The target is a DUF1353 domain-containing protein from Desulfovibrionaceae, and the binder is a nanobody. Residues are numbered sequentially along each chain.

Target sequence: MNLIAPESYLVASQAERAAVVNGCGPGGWRVDLIPDHLCGLDISEACNIHDWQYHEGKDRQAADVTLYLNLCIVVLCHGGPLEPLRLGAALVMYRAVRECGARFFGAQR

Starting nanobody: QVQLQESGGGLVQAGGSLRLSCAASGTIDNIFLMGWYRQAPGKEREFVAAIFYNGTIVYADSVKGRFTISRDNAKNTVYLQMNSLKPEDTAVYYCAVNIFDAEPEYAEFYWGQGTQVTVSS

A model of the two together, with the target as the first chain:
């Protein structure tokens, strides 16, 4: 299963990615708002891509849409009886980053 | 509002093939994904296949290599080519469409009425 990511993320070394990503968010409060799993489903790679896009600071709406797309891909690939709940949770996470993410967008404040 | 019209179901012998179609109409400017679910009697509805707006395709493990999803963007129609059918594939097949708009934020799933697929042994 391949998630959607900008080329800059795909060509980056493991060290470059590790310097930027915090799993499901940069800093403490955003990690608490964006969990590293979705109703028991591991979403770490989707969050890593989102963190990378936020660090680059190019297009916040595009980064947030990419997160939602990747969460839907992960949820559908997994399937199971929790799929409807997980799809709903993916939308809630999208709305959370739209409402609360602006102060974390960009390389430095 | 989105309307979904499914077609192509029927009775087929094991090993046979069917092609399902689902046409979307109405307020369809922002289709995020189109796909197929199925439900056998006494079982939960399960995911079969989906195609996302960017062309990403996802299959359930049980159908990989046998089913092929495709889309005609001009007609807003998704197809499911089902080959090497097994009795276990017997179910009502439902078309699903997700509409997603980033601004204003809007997401909605739409479901078709279903089309029966019966695979005899």
């Amino acid at each position: 299963m391949n998630l959607i990511a900008p080329e800059s993320y795909l060509v980056a070394s493991q060290a470059e990615r590790a310097a930027v990503v915090n799993g499901c968010g940069p800093g403490g409060w955003r990690v608490d708002l964006i969990p590293d799993h979705l109703c028991g489903l591991d979403i770490s790679e989707a969050c890593n891509i989102h963190d990378w896009q936020y660090h680059e600071g190019k297009d916040r709406q595009a980064a947030d849409v990419t997160l939602y797309l990747n969460l839907c891909i992960v949820v559908l690939c997994h399937g199971g009886p929790l799929e409807p709940l997980r799809l709903g949770a993916a939308l809630v996470m999208y709305r959370a980053v739209r409402e609360c993410g602006a102060r974390f967008f960009g390389a430095q404040r | 509002q989105v309307q979904l019209q499914e077609s192509g179901g029927g009775l087929v012998q094991a090993g046979g093939s069917l092609r399902l179609s689902c046409a979307a109409s109405g307020t369809i400017d922002n289709i995020f994904l189109m796909g197929w679910y199925r439900q056998a009697p006494g079982k939960e509805r399960e995911f079969v296949a989906a195609i996302f707006y960017n062309g990403t395709i996802v299959y359930a493990d049980s159908v990989k290599g046998r089913f092929t999803i495709s889309r005609d963007n001009a007609k807003n129609t998704v197809y499911l080519q089902m080959n090497s059918l097994k009795p276990e594939d017997t179910a009502v097949y439902y078309c699903a469409v997700n509409i997603f708009d980033a601004e204003p934020e809007y997401a909605e799933f739409y479901w078709g009425q279903g089309t029966q697929v019966t695979v005899s042994s």

Nothing here was tested in the laboratory: the structures and the effects on binding alike are a model's predictions.

The first candidate carries F52V, a change in the binder's second loop (CDR2), and its predicted binding is reduced. In the starting design, Phe52 packs against target residues Leu69, Cys72, Ile73 and Leu76, a largely greasy patch. With valine in its place, the model no longer settles on a placement it trusts, so there are no new contacts to read. Valine is smaller, and probably covers this patch less well. The starting design remains the incumbent.

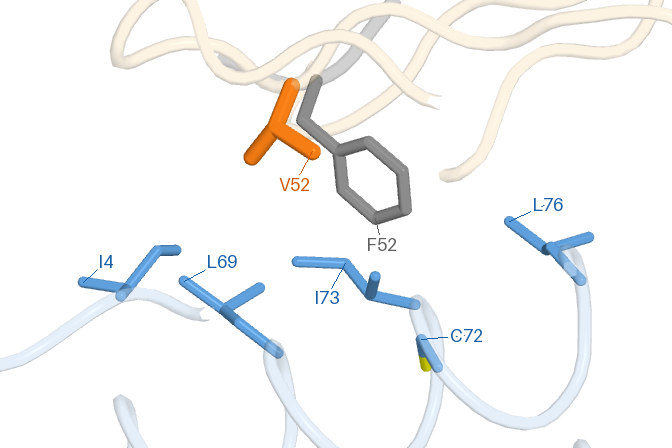
F52V in close-up, with the old side chain in gray, the new one in orange and target residues Ile4, Leu69, Cys72, Ile73 and Leu76 in blue. Here and below, any dashes link polar atoms that lie close in one sampled model; the discussion ignores those that don't recur across predictions.

The next candidate makes F32I, in the binder's first loop (CDR1). The change is disfavored by the calculation. Phe32 of the incumbent lies against the target's Tyr68 and Leu69; the isoleucine version gives no dependable pose. Isoleucine is still hydrophobic but has no aromatic ring, which may matter beside a tyrosine. The incumbent stands.

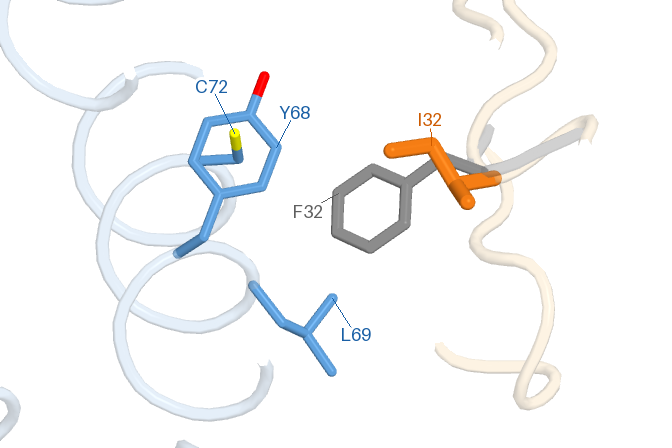
F32I, laid onto the earlier design's pose, with target residues Tyr68, Leu69 and Cys72.

Now three changes arrive together: F32W/F100Y/F109L, the last two in the third loop (CDR3). This candidate ranks lower than the incumbent in the predictions. Before the changes, Phe32 meets the target's Tyr68 and Leu69, Phe100 packs on Val65, Tyr68 and Tyr94, and Phe109 rests on Leu87. Afterwards the model commits to no arrangement. All three aromatic contacts are altered at once, so the loss can't be pinned on any one of them, and the incumbent is kept.

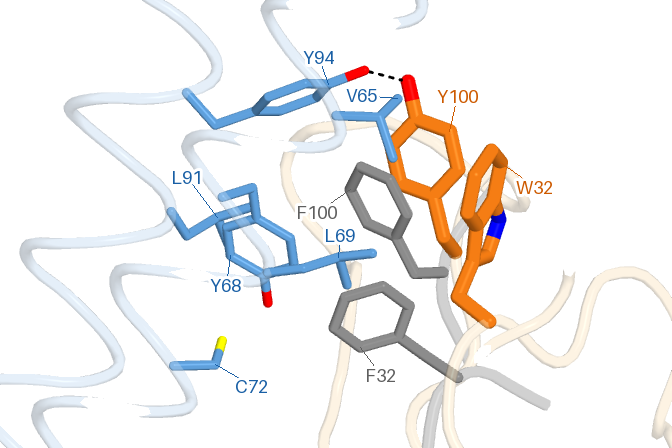
F32W and F100Y, with target residues Val65, Tyr68, Leu69, Cys72, Leu91 and Tyr94.

F52W returns to the CDR2 position from the first candidate, this time with a larger side chain. The modelled interface deteriorates. The incumbent's Phe52 packs on the target's Leu69, Cys72, Ile73 and Leu76, whereas the tryptophan version has no reliable placement. Tryptophan is bulkier than phenylalanine and may be too big for the space, just as valine may be too small. Phe52 stays, and so does the incumbent.

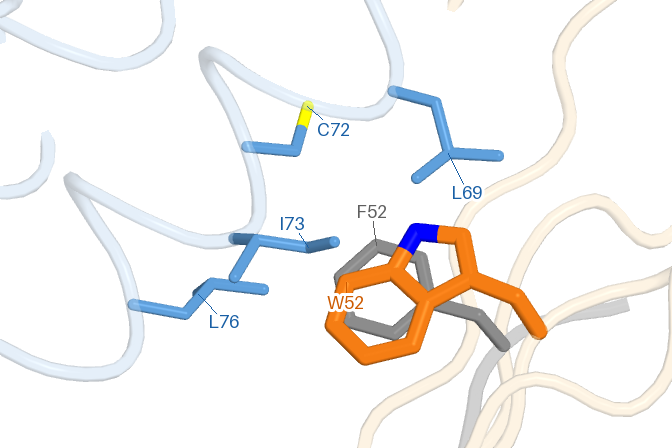
F52W, with target residues Leu69, Cys72, Ile73 and Leu76.

The following candidate combines Y53F in CDR2 with A102P/E103D in CDR3, and predicted binding is improved. Residue 53 packs on the target's Leu69 both before and after. Pro102 keeps Ala102's contact with Gln61 and adds Val65. Glu103 had a salt bridge with Arg98, while Asp103 only grazes Gln61. Elsewhere, the binder's Glu105 gains a salt bridge with Arg95, and Phe109 loses its packing on Leu87. One ionic contact is thus exchanged for another, but the three changes can't be ranked by merit from this result. The candidate becomes the incumbent.

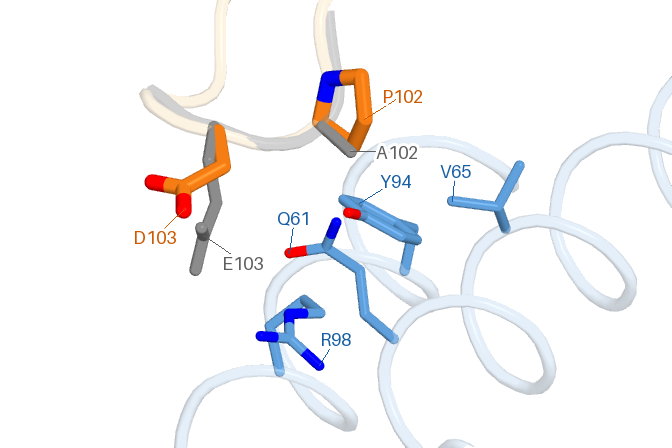
A102P and E103D, with target residues Gln61, Val65, Tyr94 and Arg98.

D29S/P102A/D103E puts the original residues back at 102 and 103 and adds a change in CDR1. It ranks lower in the calculation. Asp29 had no steady contact with the target, Pro102 was packing on Gln61 and Val65, and Asp103 was brushing Gln61; the new version has no pose worth reading. The result agrees with keeping Pro102 and Asp103 as a pair, although D29S could also contribute. The incumbent is unchanged.

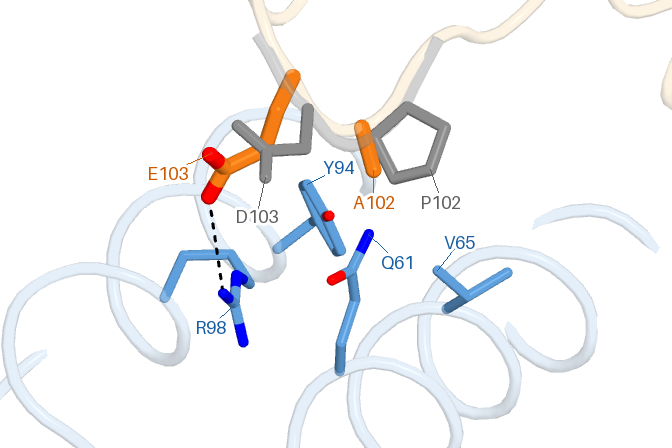
P102A and D103E, with target residues Gln61, Val65, Tyr94 and Arg98.

E105G is a single change in CDR3, and it is predicted to be advantageous. Glu105 packs on the target's Arg95 and forms a salt bridge with it. Gly105 has no side chain to do either, but its backbone hydrogen-bonds to Arg95. The binder's Pro102 also gains a backbone hydrogen bond to Tyr94 while losing its packing on Val65, Phe109 regains Leu87, and Thr56 reaches Ile4. These gains may outweigh the lost charge pair. The lesson is that a salt bridge is not automatically worth its place. The glycine version is the new incumbent.

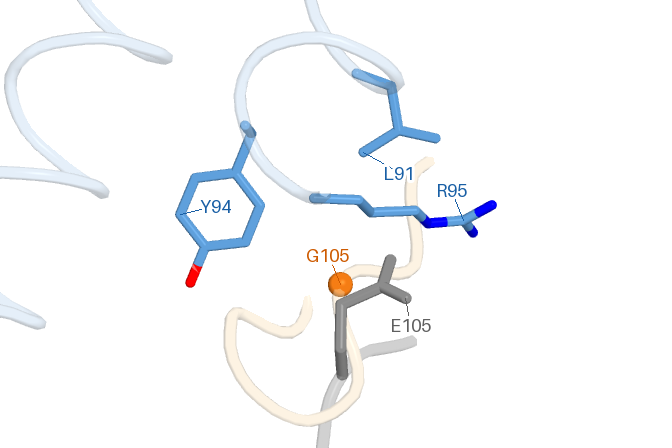
E105G, with target residues Leu91, Tyr94 and Arg95.

F52Y/N98F/G105T changes one CDR2 residue and two in CDR3, and predicted binding is strongly reduced. In the incumbent, Phe52 packs on the target's Leu69 and Ile73, Asn98 only skims Tyr68, and Gly105 makes its backbone hydrogen bond to Arg95. The model can't place the new combination with confidence. Tyrosine would bring a polar hydroxyl to a greasy patch, a possible cost, but the other two changes may share the blame. The incumbent remains.

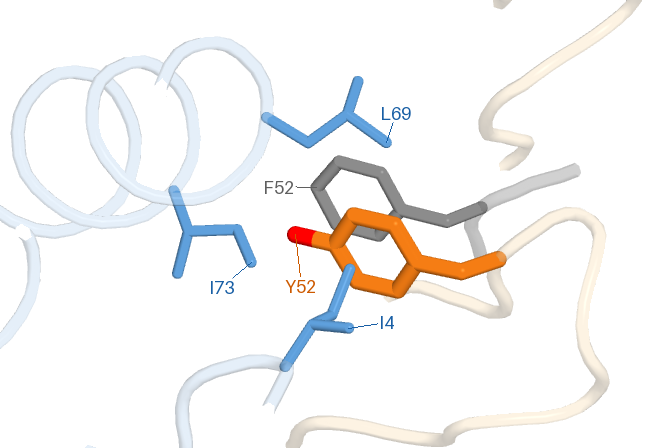
F52Y, with target residues Ile4, Leu69 and Ile73.

The next candidate is F53Q/P102S/A107Y, with one change in CDR2 and two in CDR3. The calculation disfavors it heavily. Phe53 was lightly touching the target's Leu69, Pro102 was hydrogen-bonding to Tyr94 through its backbone, and Ala107 was packing on Leu91. None of these contacts can be followed into the new version, whose pose is uncertain. Replacing a small alanine with a large tyrosine could crowd the interface, but the trio doesn't isolate that effect. The incumbent is retained.

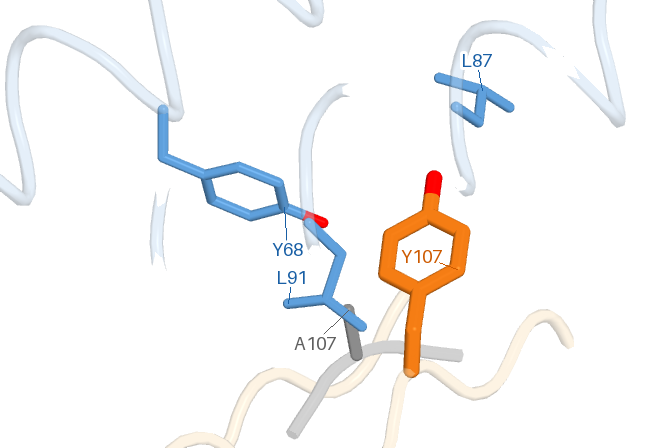
A107Y, with target residues Tyr68, Leu87 and Leu91.

F32L tests CDR1 again with a single change, and the modelled interface deteriorates. This time the pose is readable: Leu32 still packs on the target's Tyr68 and Leu69, exactly as Phe32 did. Phe53 even gains packing on Leu69, though the binder's Tyr37 loses its packing on Glu83. The contact list therefore explains little. One plausible reason is that leucine can't offer Tyr68 an aromatic partner. Phe32 is kept, along with the rest of the incumbent.

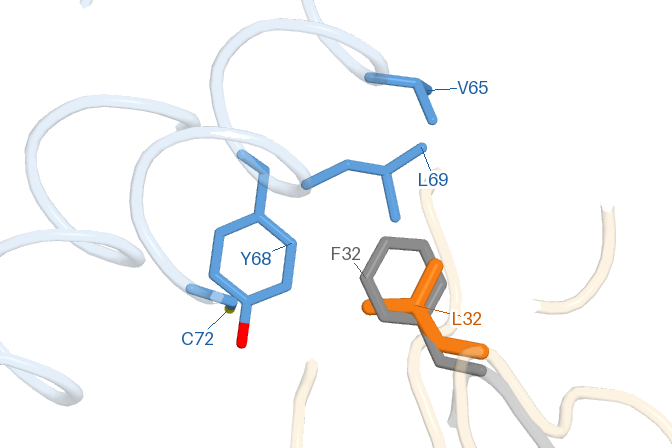
F32L, with target residues Val65, Tyr68, Leu69 and Cys72.

N54V/N98A/F109L joins a CDR2 change to two in CDR3, and the candidate ranks far lower by prediction. Asn54 and Asn98 have only faint contacts in the incumbent, with the target's Ile4 and Tyr68 respectively, while Phe109 packs on Leu87. The altered binder has no trustworthy pose. Phe109 had the most to lose, so its swap for a smaller, non-aromatic leucine is a reasonable suspect, but not a proven one. The incumbent holds.

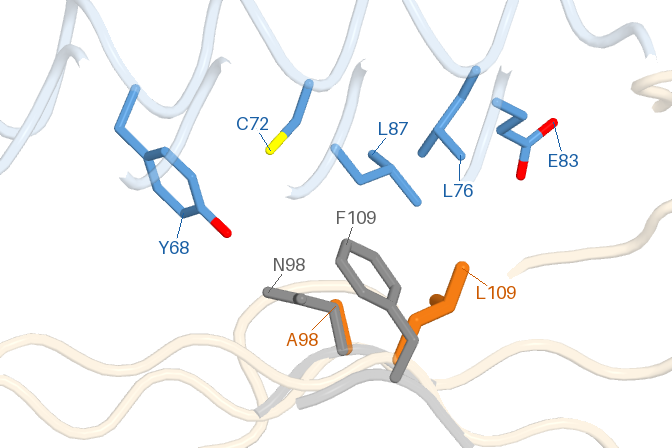
N98A and F109L, laid onto the earlier design's pose, with target residues Tyr68, Cys72, Leu76, Glu83 and Leu87.

F32L/V58P/P102V spans all three loops and is predicted to be highly damaging. Leu32 again keeps the contacts with the target's Tyr68 and Leu69. Val58 had packed on Ile73 and Cys77, but Pro58 merely touches Cys77. Val102 preserves the backbone hydrogen bond to Tyr94 and adds packing on Gln61 and Val65. F32L alone already lowers the prediction; the weakened contact at 58 may add to the loss, although V58P and P102V are not separated here. The incumbent is not replaced.

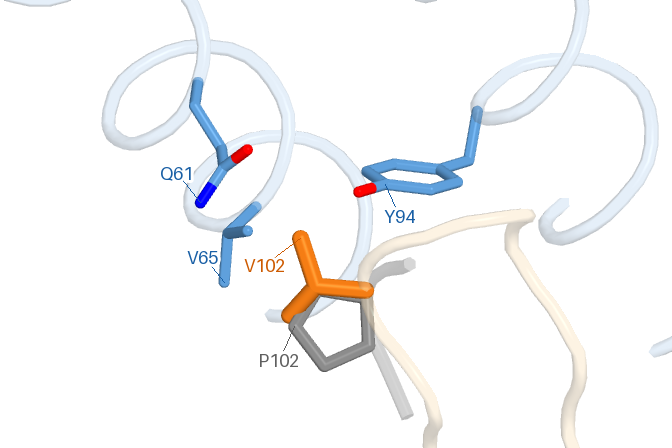
P102V, with target residues Gln61, Val65 and Tyr94.

F32L/L33T/P102R puts two changes in CDR1 and one in CDR3, and predicted binding falls sharply. The binder now adopts a different pose. Leu32 moves to the target's Leu69, Cys72 and Ile73. Residue 33, which grazed Leu76 as leucine, grazes Leu69 as threonine. Arg102 gives up the proline's backbone hydrogen bond to Tyr94, and its side chain instead bonds to the backbone of Leu76 and forms a salt bridge with Glu83. These new polar contacts evidently don't compensate in the model for what the shift costs. The incumbent stays.

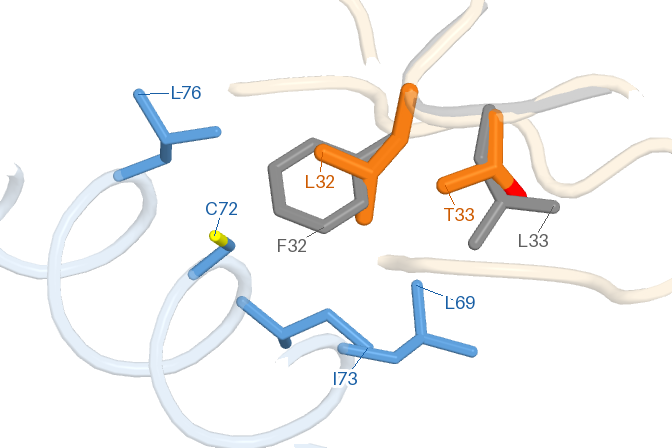
F32L and L33T, with the old binder laid onto the new pose and target residues Leu69, Cys72, Ile73 and Leu76.

Y106T, a single CDR3 change, is favored by the calculation. Both Tyr106 and Thr106 only brush the target's Arg95, so the direct contact doesn't account for the gain. Elsewhere, the binder's Phe32 adds packing on Cys72 and Phe53 on Leu69, while Thr56 loses Ile4. A smaller side chain at 106 might ease the loop's fit, but that is a guess. The threonine version becomes the incumbent.

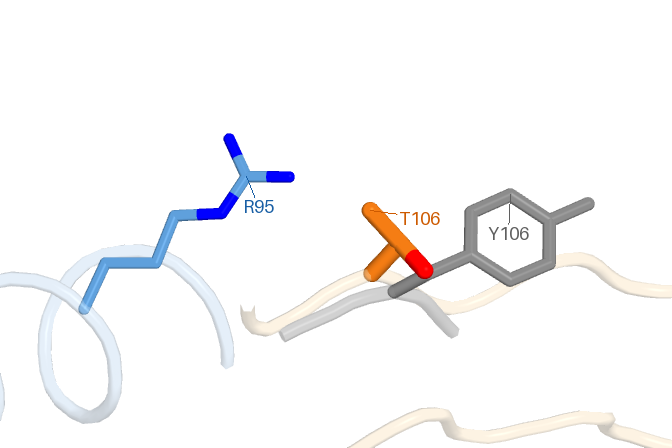
Y106T, with target residue Arg95.

F53Y/N98V/F109W changes one CDR2 residue and two in CDR3, and the modelled interface improves. Tyr53, the residue the starting design had here, packs on the target's Leu69 just as Phe53 did. Val98 drops Asn98's faint touch on Tyr68. Trp109 keeps the packing on Leu87, while the binder's Phe100 loses Leu91. Tryptophan's larger aromatic surface may help at 109, but the contacts don't settle which change matters. This candidate takes over as the incumbent.

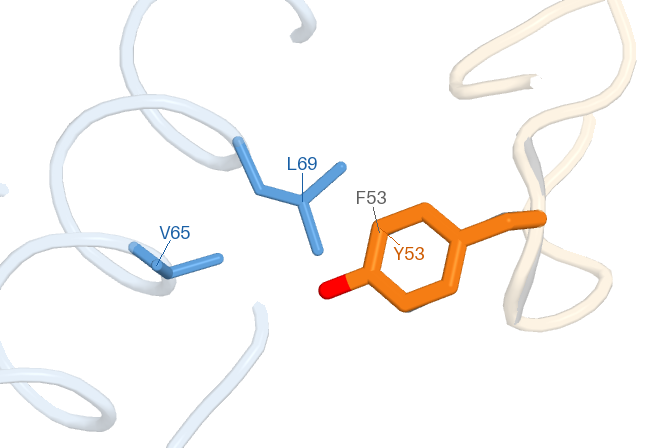
F53Y, with target residues Val65 and Leu69.

T56N/P104F/G105T, one change in CDR2 and two in CDR3, leaves predicted binding about unchanged. Asn56 only grazes the target's Ile4 and Ile73, where Thr56 packed on Ile73. Phe104 is far busier than Pro104, packing on Gln61 and Val65 with backbone hydrogen bonds to Tyr94 and Arg98. Thr105, however, loses Gly105's backbone bond to Arg95, and the binder's Pro102 and Ala107 lose theirs to Tyr94 and Leu91. Gains and losses appear to offset one another. With no advantage shown, the incumbent is kept.

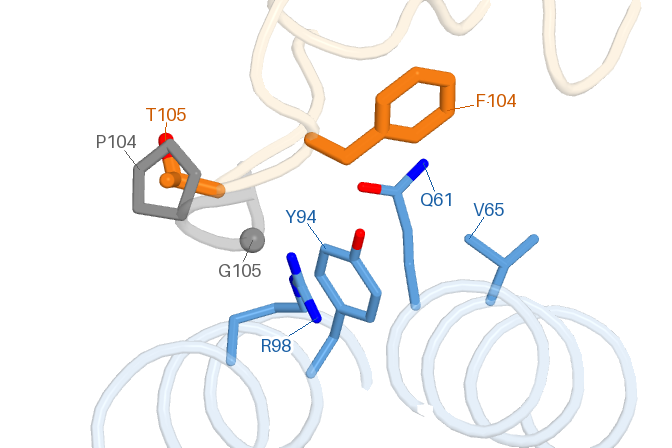
P104F and G105T, with the old binder laid onto the new pose and target residues Gln61, Val65, Tyr94 and Arg98.

T56V/P102K/P104Y changes the same CDR2 position and two in CDR3, and it ranks far lower by prediction. Val56 packs on the target's Leu91 instead of Ile73. Lys102 just touches Leu76, without Pro102's backbone hydrogen bond to Tyr94, and Tyr104 finds no steady partner. The binder's Tyr37 also loses its packing on Glu83. A long, charged lysine may suit this mostly greasy surface poorly, though its effect isn't isolated. The incumbent is again retained.

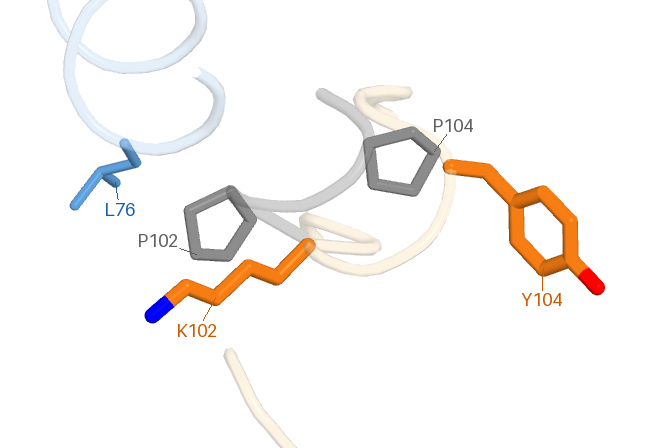
P102K and P104Y, with the old binder laid onto the new pose and target residue Leu76.

The overall best is therefore the candidate that brought in F53Y/N98V/F109W. Relative to the starting design it carries N98V/A102P/E103D/E105G/Y106T/F109W, with Tyr53 back where it began, and its predicted binding is much improved.

Best design: QVQLQESGGGLVQAGGSLRLSCAASGTIDNIFLMGWYRQAPGKEREFVAAIFYNGTIVYADSVKGRFTISRDNAKNTVYLQMNSLKPEDTAVYYCAVVIFDPDPGTAEWYWGQGTQVTVSS

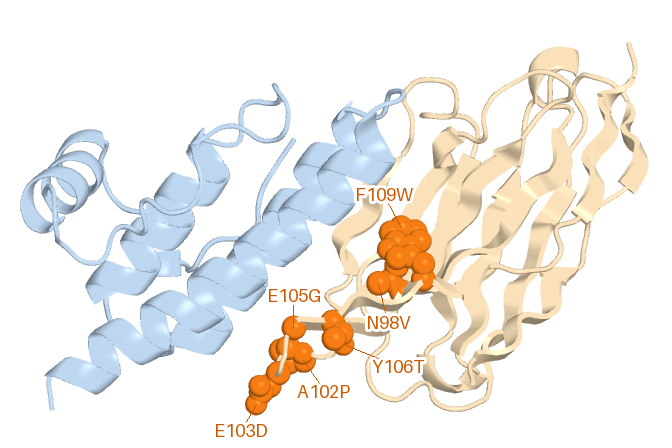
The whole complex, with the target in pale blue, the binder in pale orange and the side chains that differ from the start as orange spheres.

What this target wants, as far as the predictions go, is a greasy, largely aromatic binder face. The clearest case is position 52, where phenylalanine covers the target's Leu69, Cys72, Ile73 and Leu76: valine and tryptophan each lower the prediction alone, and tyrosine appears only in a losing combination. Position 32 also favors phenylalanine, against Tyr68, Leu69 and Cys72; isoleucine and leucine are each worse alone, even when leucine keeps the contacts. Either tyrosine or phenylalanine seems acceptable at 53, beside Leu69. At 109, facing Leu87, the predictions lean toward a large aromatic, but tryptophan and leucine were tried only in company.

In CDR3, the predictions favor glycine over glutamate at 105, where a backbone bond to Arg95 serves better than a salt bridge. Threonine there was neutral in one combination and part of a steep loss in another. Threonine is favored over tyrosine at 106, for reasons the contacts leave open. Proline at 102 is the best-supported choice, since the alternatives all sat in lower-ranked combinations, though none was tested alone. A small alanine at 107, against Leu91, and valine at 58, against Leu76 and Cys77, also look worth keeping on similarly shared evidence.

What to avoid, then, is resizing Phe52, giving up the ring at 32, or adding charge merely to gain a salt bridge: the predictions don't reward new polar contacts that come at the expense of the greasy fit.